Substitutions in a minibinder directed at an arginase

The target was an arginase from Alphaproteobacteria.

Target sequence: MFAGSGDFHHVSPLLIERAIAASDAGPVTVVHFDNHPDWVRFENGLHCGSWVGRAARLPGVAKVITVGVCSGDIDRPETKQADLRLVAEGRVELYPYRAPDGGPILRIGDRSWPSMVAMGQDGFLNLLASRIETDAVYVTIDKDVLCDDDAVTNWDQGRLRLDGLERLVRAVAERARLIGADVVGDWSPPRYGPDLLSNLLKRGEAFLDQPRGGAPGDLSRINEATNLRLLSLFSEVAR

Starting binder sequence: MKEKEVEEKAKKIFEDEREILRELIKKSDYPDFTEEEIEELDENMYKRIKLFLEHGFDDTVIRVGMINFDDFNPDKRR

Backbone model:
Amino acid sequence: MFAGSGDFHHVSPLLIERAIAASDAGPVTVVHFDNHPDWVRFENGLHCGSWVGRAARLPGVAKVITVGVCSGDIDRPETKQADLRLVAEGRVELYPYRAPDGGPILRIGDRSWPSMVAMGQDGFLNLLASRIETDAVYVTIDKDVLCDDDAVTNWDQGRLRLDGLERLVRAVAERARLIGADVVGDWSPPRYGPDLLSNLLKRGEAFLDQPRGGAPGDLSRINEATNLRLLSLFSEVAR
Amino acid sequence: MKEKEVEEKAKKIFEDEREILRELIKKSDYPDFTEEEIEELDENMYKRIKLFLEHGFDDTVIRVGMINFDDFNPDKRR
Repeated sequence: MFAGSGDFHHVSPLLIERAIAASDAGPVTVVHFDNHPDWVRFENGLHCGSWVGRAARLPGVAKVITVGVCSGDIDRPETKQADLRLVAEGRVELYPYRAPDGGPILRIGDRSWPSMVAMGQDGFLNLLASRIETDAVYVTIDKDVLCDDDAVTNWDQGRLRLDGLERLVRAVAERARLIGADVVGDWSPPRYGPDLLSNLLKRGEAFLDQPRGGAPGDLSRINEATNLRLLSLFSEVAR
Repeated sequence: MKEKEVEEKAKKIFEDEREILRELIKKSDYPDFTEEEIEELDENMYKRIKLFLEHGFDDTVIRVGMINFDDFNPDKRR
């Protein structure tokens, strides 16, 4: 599903549940490409910053692997309401693009993972494939994982190139049966609703951090080209 | 495909996908999506479907990201 802005990433647990129920494929690994880990605890609902905790706890989800994070959410995550129990239990793995201290390793409690920069493209591709321990996989992509050339979103962009993302998705789908996928991270005009305002506050971003430039047409062309390539990729690997 | 044909086909696919998504939301134990969120989801689904039809993707491929990939053509697996 192409759901639009990253504000809709909390649709993914519904789509994952449906994909599991329809596939009879057994346990699934969720491969989550995002500039944000979306692992905040949220006691009274679900929003785009908290959905990973819900997904990781679904019956039939073995783990969530988050890939490509550059955001500050991974710097001192205990001060940012991160659901670190999931990390401690091995139900969430996180491979940042770059560690917060600039070093090669992200450390959270007793868990550690190399960064994508430290592994290099081919090294990381092989590592990611090795971490898929199920016969089934679900892929969810927030386009804010991508560099500015490949997507324009309402949030801070990551550093992954689209051709790099395509290679990783092919490797994932070669390792396990792809049972479903979704894409978020289009640009939208700011909207004021309880969930959007709450989400902006929880990410520590004010209205001023959203993209301000460009005619919507230019933003639309970049994201449309990426969406077309991602749909073509999913058609290729779902065979 | 003519622009009118794209619009008619996009509307049909959109109505089917919107029904599926609303059934998923209704069956969930999540808090309700806001009216503004539902309106944005509807707009995004329609724009996506129209874009993909304009670029020659068929209904099965357009729907694949919404539902399990095998559901549209189970006979291809036999």

All structures and outcomes were computational predictions, and none came from an assay.

In round 1, with binder Phe33 to Tyr and Glu36 to Lys in place, the target was predicted to be engaged far worse than by the parent sequence. Phe33 had rested against target His10 and Val11, while Glu36 only grazed target Arg191 and Tyr192. The variant could not be placed reliably, so whether the added hydroxyl or the reversed charge mattered remained unknown.

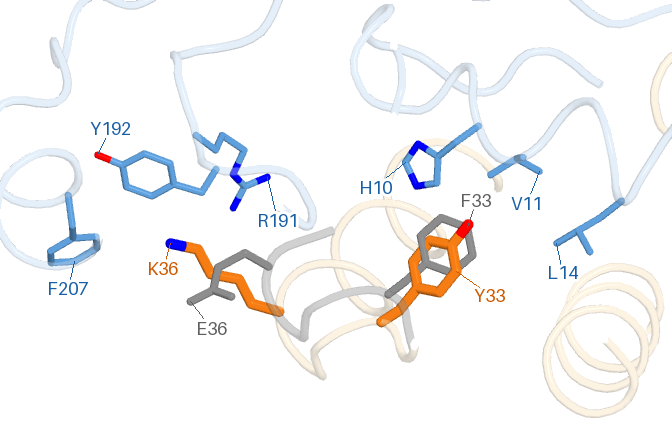
Phe33 to Tyr and Glu36 to Lys near target His10, Val11 and Arg191, with old side chains gray, new ones orange and target residues blue. The close-ups each come from a single predicted structure, whose polar contacts are dashed; some don't hold up in repeat predictions, and the text doesn't count them.

In round 2, as a result of Glu36 to Pro, Glu40 to Arg, Met45 to Leu and His55 to Trp, predicted affinity fell sharply, leaving no dependable binding geometry. Glu40 had touched target Phe8 and Arg191 and hydrogen-bonded to Ser188. An arginine there might repel Arg191, although proline in the binder's second helix, or a bulkier ring against target Leu228, could also have contributed.

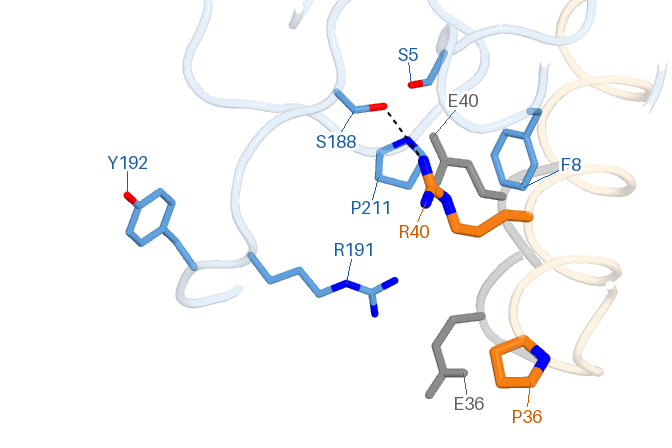
Glu40 to Arg and Glu36 to Pro near target Phe8, Ser188 and Arg191.

In round 3, following Leu24 to Val, Asp29 to Pro, Glu39 to Lys and Glu40 to Arg, the modelled complex was far less stable, and its arrangement was uncertain. Leu24 had contacted target Arg18, and Asp29 had formed a salt bridge with target Arg54. Two acidic side chains near target Arg191 became basic, again suggesting charge repulsion without isolating it.

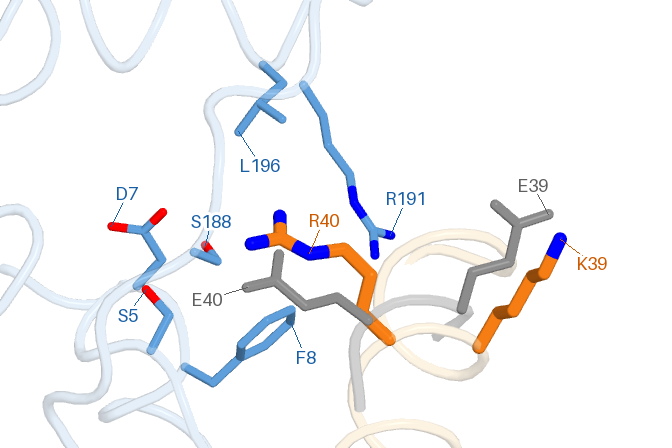
Glu40 to Arg and Glu39 to Lys near target Phe8, Ser188 and Arg191.

In round 4, binding under Thr34 to Phe, Leu41 to Trp, Glu43 to Gln and Phe52 to Ile was predicted to be impaired. Phe52 had nestled among target Phe2, Asn227, Leu228 and Leu231, whereas the smaller isoleucine merely brushed Leu231. Gln43 lost the salt bridge to target Arg191. The binder shifted, with Trp41 meeting target Met1 instead of Phe8, and new contacts from Phe34 to target His10, Val11, Leu14 and Leu46 apparently failed to compensate.

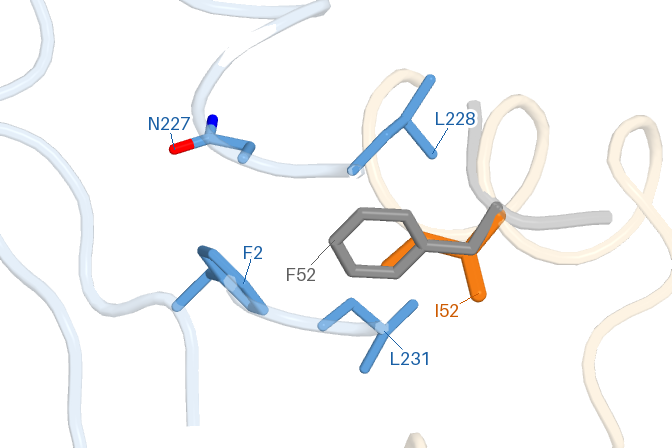
Phe52 to Ile near target Phe2, Asn227, Leu228 and Leu231.

In round 5, Phe57 to Leu with Phe69 to Thr was an affinity-reducing change in the prediction. Both positions lay in binder loops. Phe57 had spanned target Leu228, Leu231 and Ser232, but leucine reached only Leu231. Phe69 had covered target Leu178, Gly180 and Ala238, while threonine made no persistent contact. The smaller side chains probably left nonpolar surface uncovered.

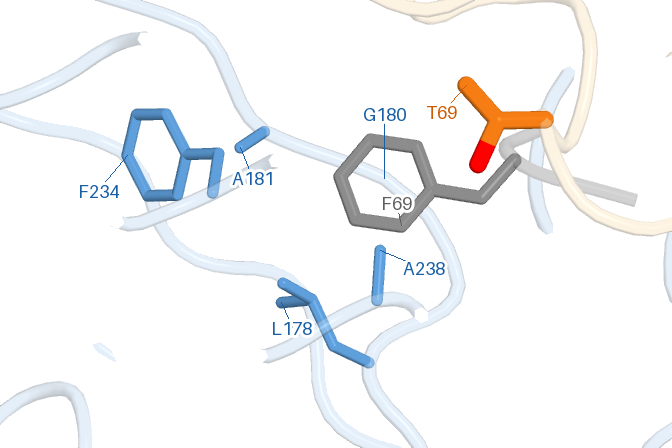
Phe69 to Thr near target Leu178, Gly180 and Ala238.

In round 6, the computed effect of Glu39 to Ile and Phe52 to Met was strongly unfavorable for binding, and no trustworthy complex emerged. Since Glu39 had only skimmed target Arg191, the likelier cause was position 52, where flexible methionine might fill the space between target Phe2 and Leu231 less well than a flat ring.

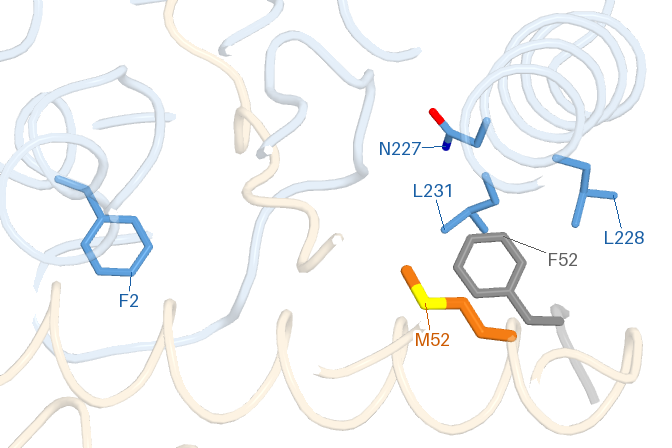
Phe52 to Met near target Phe2, Asn227, Leu228 and Leu231.

In round 7, with Ile20 to Gly and Arg48 to Asn in place, the target was predicted to be engaged about as well as by the parent sequence. Asn48 kept the contact with target Phe2 and added a hydrogen bond to Asn227. Position 20 remained marginal to target Arg18, though glycine might have loosened the first helix and offset a gain. The starting binder remained the parent sequence.

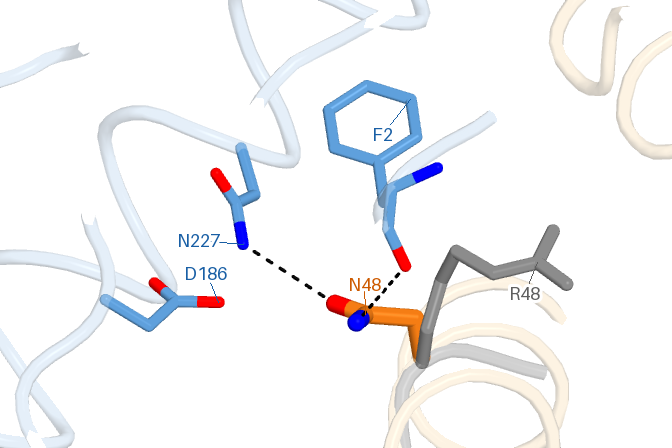
Arg48 to Asn near target Phe2, Asp186 and Asn227.

In round 8, as a result of Leu41 to Ala alone, predicted affinity decreased. Alanine still touched target Phe8, but the binder moved. Glu40 lost its packing against target Phe8 and Arg191, and Asn44 its hydrogen bond to the backbone of target Ala3. The bulk of leucine seemed to hold the second helix in position.

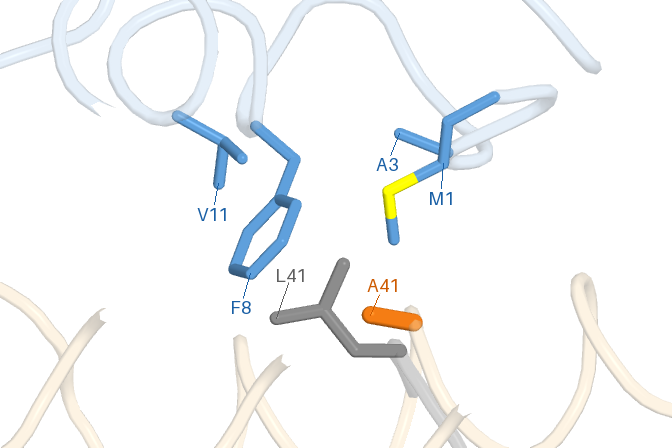
Leu41 to Ala near target Met1, Ala3, Phe8 and Val11.

In round 9, following Leu41 to Met and Phe69 to Val, the modelled complex was less stable. Methionine preserved the contact with target Phe8, although Asn44 separated from target Ala3. Val69 lay against target Arg177 and Ile179, abandoning the patch that phenylalanine had covered. Together with round 5, this suggested that position 69 needed a large side chain.

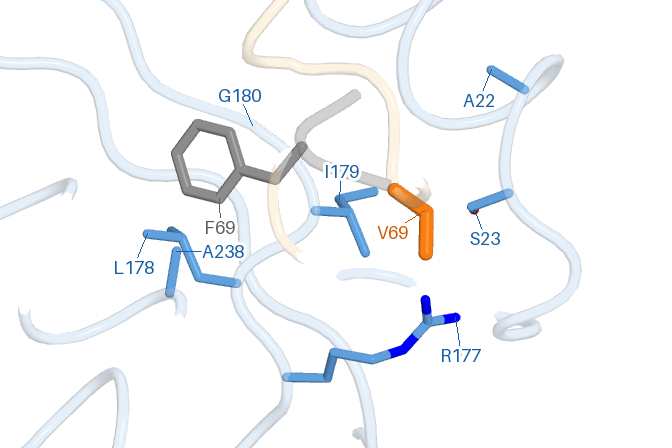
Phe69 to Val near target Arg177, Leu178, Ile179, Gly180 and Ala238.

In round 10, binding under Asp71 to Leu was predicted to be improved, and the variant became the parent sequence. Aspartate had scarcely reached target Ala22, and leucine had no lasting partner. Elsewhere, Met66 gained contact with target Phe2 and Glu43 lost its salt bridge to target Arg191. The contacts offered no clear explanation, so the benefit may have been indirect.

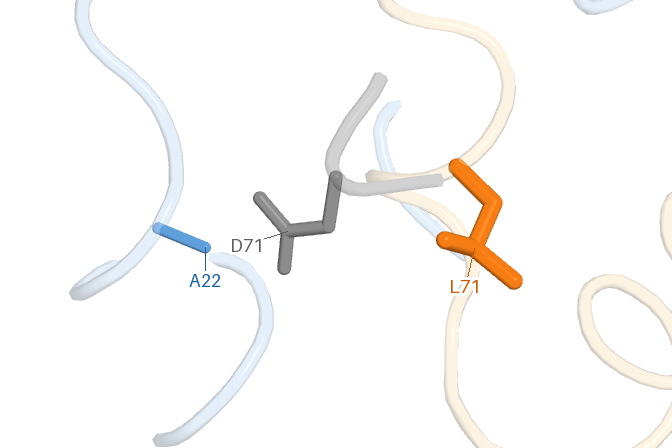
Asp71 to Leu near target Ala22.

In round 11, Arg48 to Asn with His55 to Asn was predicted to be an affinity-enhancing change, and both were carried forward. Position 48 traded a salt bridge with target Asp186 for a hydrogen bond to Asn227 while still touching Phe2. Asn55 kept the contact with target Leu228, and Ile67 gained one with target Met1. A short amide may have suited this site, but Asn48 had also appeared in the neutral round 7, so neither substitution could be credited alone.

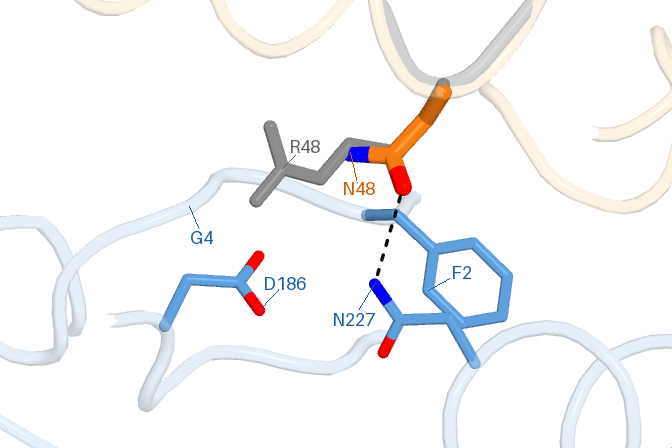
Arg48 to Asn near target Phe2, Asp186 and Asn227.

In round 12, the computed effect of Leu51 to Arg and Phe52 to Leu was highly unfavorable for binding, with no credible placement of the binder. Leu51 had leaned on target Glu224 and Leu228. Arginine could in principle pair with Glu224, but adding a charge while removing the adjacent ring probably spoiled the hydrophobic fit around Leu228.

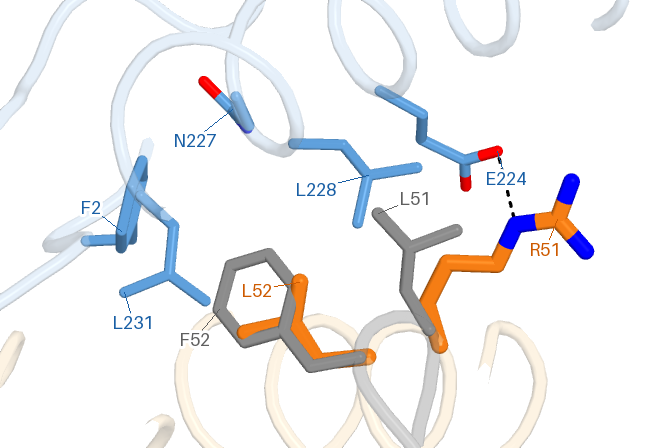
Phe52 to Leu and Leu51 to Arg near target Phe2, Glu224, Leu228 and Leu231.

In round 13, with Phe57 to Pro alone in place, the target was predicted to be engaged far worse than by the parent sequence. Proline retained none of the contacts with target Leu228, Leu231 and Ser232. Val61 also came away from target Leu231 and Ser235, and Tyr30 from target Pro13. As in round 5, the ring appeared important, and proline may additionally have distorted the loop.

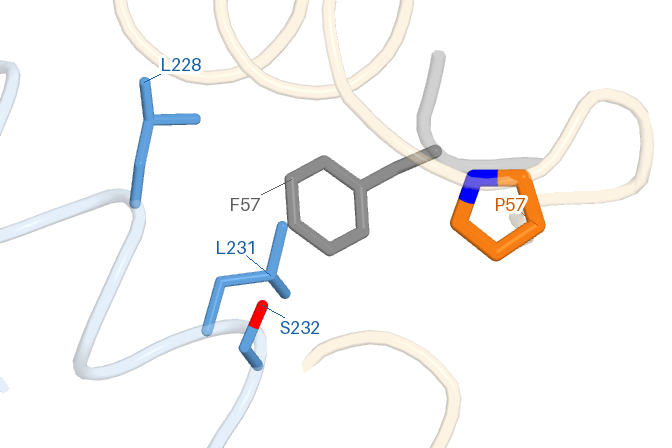
Phe57 to Pro near target Leu228, Leu231 and Ser232.

In round 14, as a result of Tyr30 to Gln and Phe52 to Leu, predicted affinity dropped steeply, and the complex could not be modelled with confidence. Tyr30 had lain across target Pro13, Leu14, Leu46 and Arg54 and hydrogen-bonded to Glu17. Glutamine offered no comparable flat surface, but the simultaneous loss of Phe52 obscured its contribution.

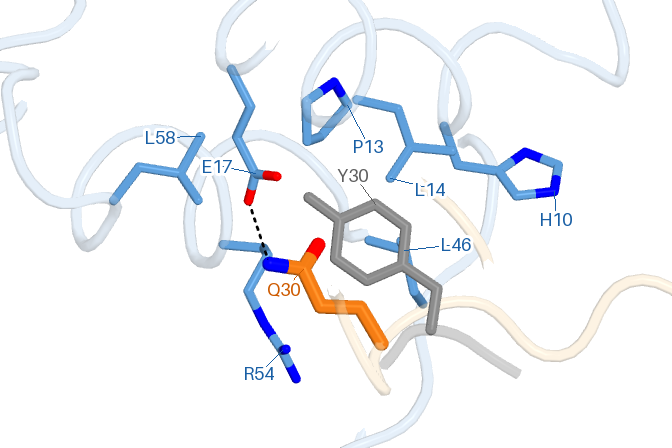
Tyr30 to Gln near target Pro13, Leu14, Glu17, Leu46 and Arg54.

In round 15, following Glu37 to Gly, Leu51 to Gln, Met66 to Ile and Arg78 to Met, the modelled complex was much less stable. Gln51 hydrogen-bonded to the backbone of target Glu224 but left Leu228. Gly37 largely lost target Phe8, Ile66 lost target Phe2, and position 78 remained without a steady partner. The hydrogen bond from Asn48 to target Asn227 also disappeared. These losses plausibly outweighed the few new contacts.

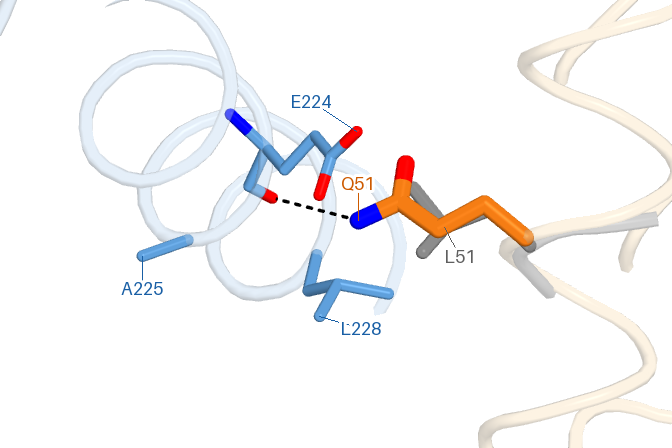
Leu51 to Gln near target Glu224, Ala225 and Leu228.

In round 16, binding under Pro31 to Val, Leu41 to Met, Met66 to Tyr and Ile67 to Phe was predicted to be improved, and all four were kept. In the third helix, Tyr66 lay against target Met1 and Phe2, while Phe67 added target Leu15 to existing contacts with Met1 and Arg18. Val31 met target Leu14 instead of Gly45, and Met41 stayed on target Phe8. Broader nonpolar coverage may have outweighed the loss of the salt bridge between Asp29 and target Arg54, although no substitution was tested separately.

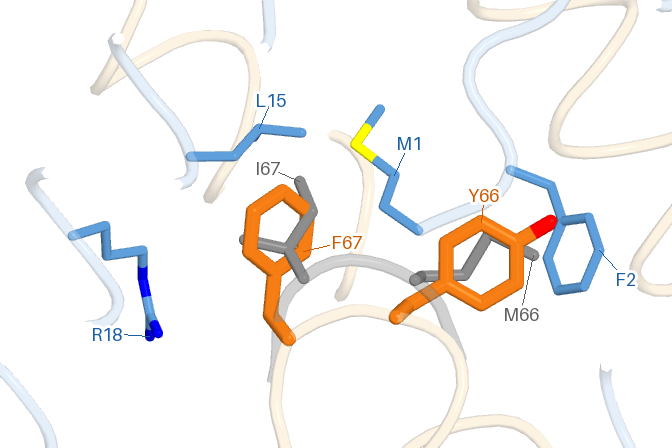
Ile67 to Phe and Met66 to Tyr near target Met1, Phe2, Leu15 and Arg18.

The best design combined the substitutions of rounds 10, 11 and 16. It had a confidently modelled interface and was predicted to bind far better than the starting binder.

Final binder sequence: MKEKEVEEKAKKIFEDEREILRELIKKSDYVDFTEEEIEEMDENMYKNIKLFLENGFDDTVIRVGYFNFDLFNPDKRR

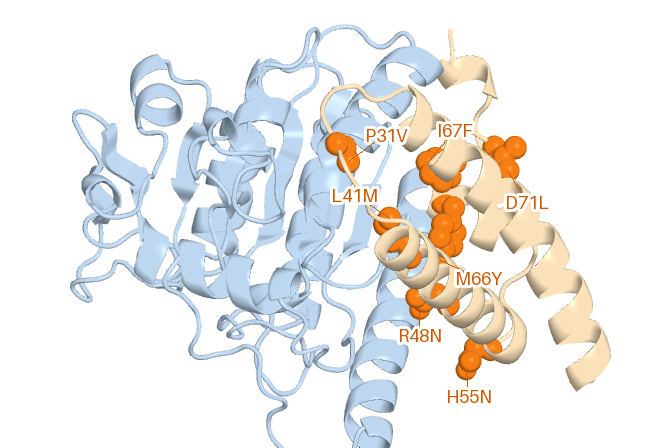
The final complex, with the target pale blue, the binder pale orange and side chains differing from the start as orange spheres.

Overall, the predictions favored large aromatic side chains on the target's nonpolar patches: binder Phe52 and Phe57 around target Leu228 and Leu231, Phe69 over target Leu178 and Ala238, and Tyr30 beside target Leu14. Of these, only Phe57 was tested alone. Rings at binder positions 66 and 67, near target Met1 and Phe2, belonged to a favorable combination, as did asparagines at 48 and 55. Position 41 appeared to need a medium-sized hydrophobic residue against target Phe8, position 51 a nonpolar one against target Leu228, and position 40 an acidic one near target Arg191. The predictions disfavored shrinking these anchors, adding positive charge beside Arg191, placing proline at position 57, and exchanging hydrophobic packing for an isolated hydrogen bond.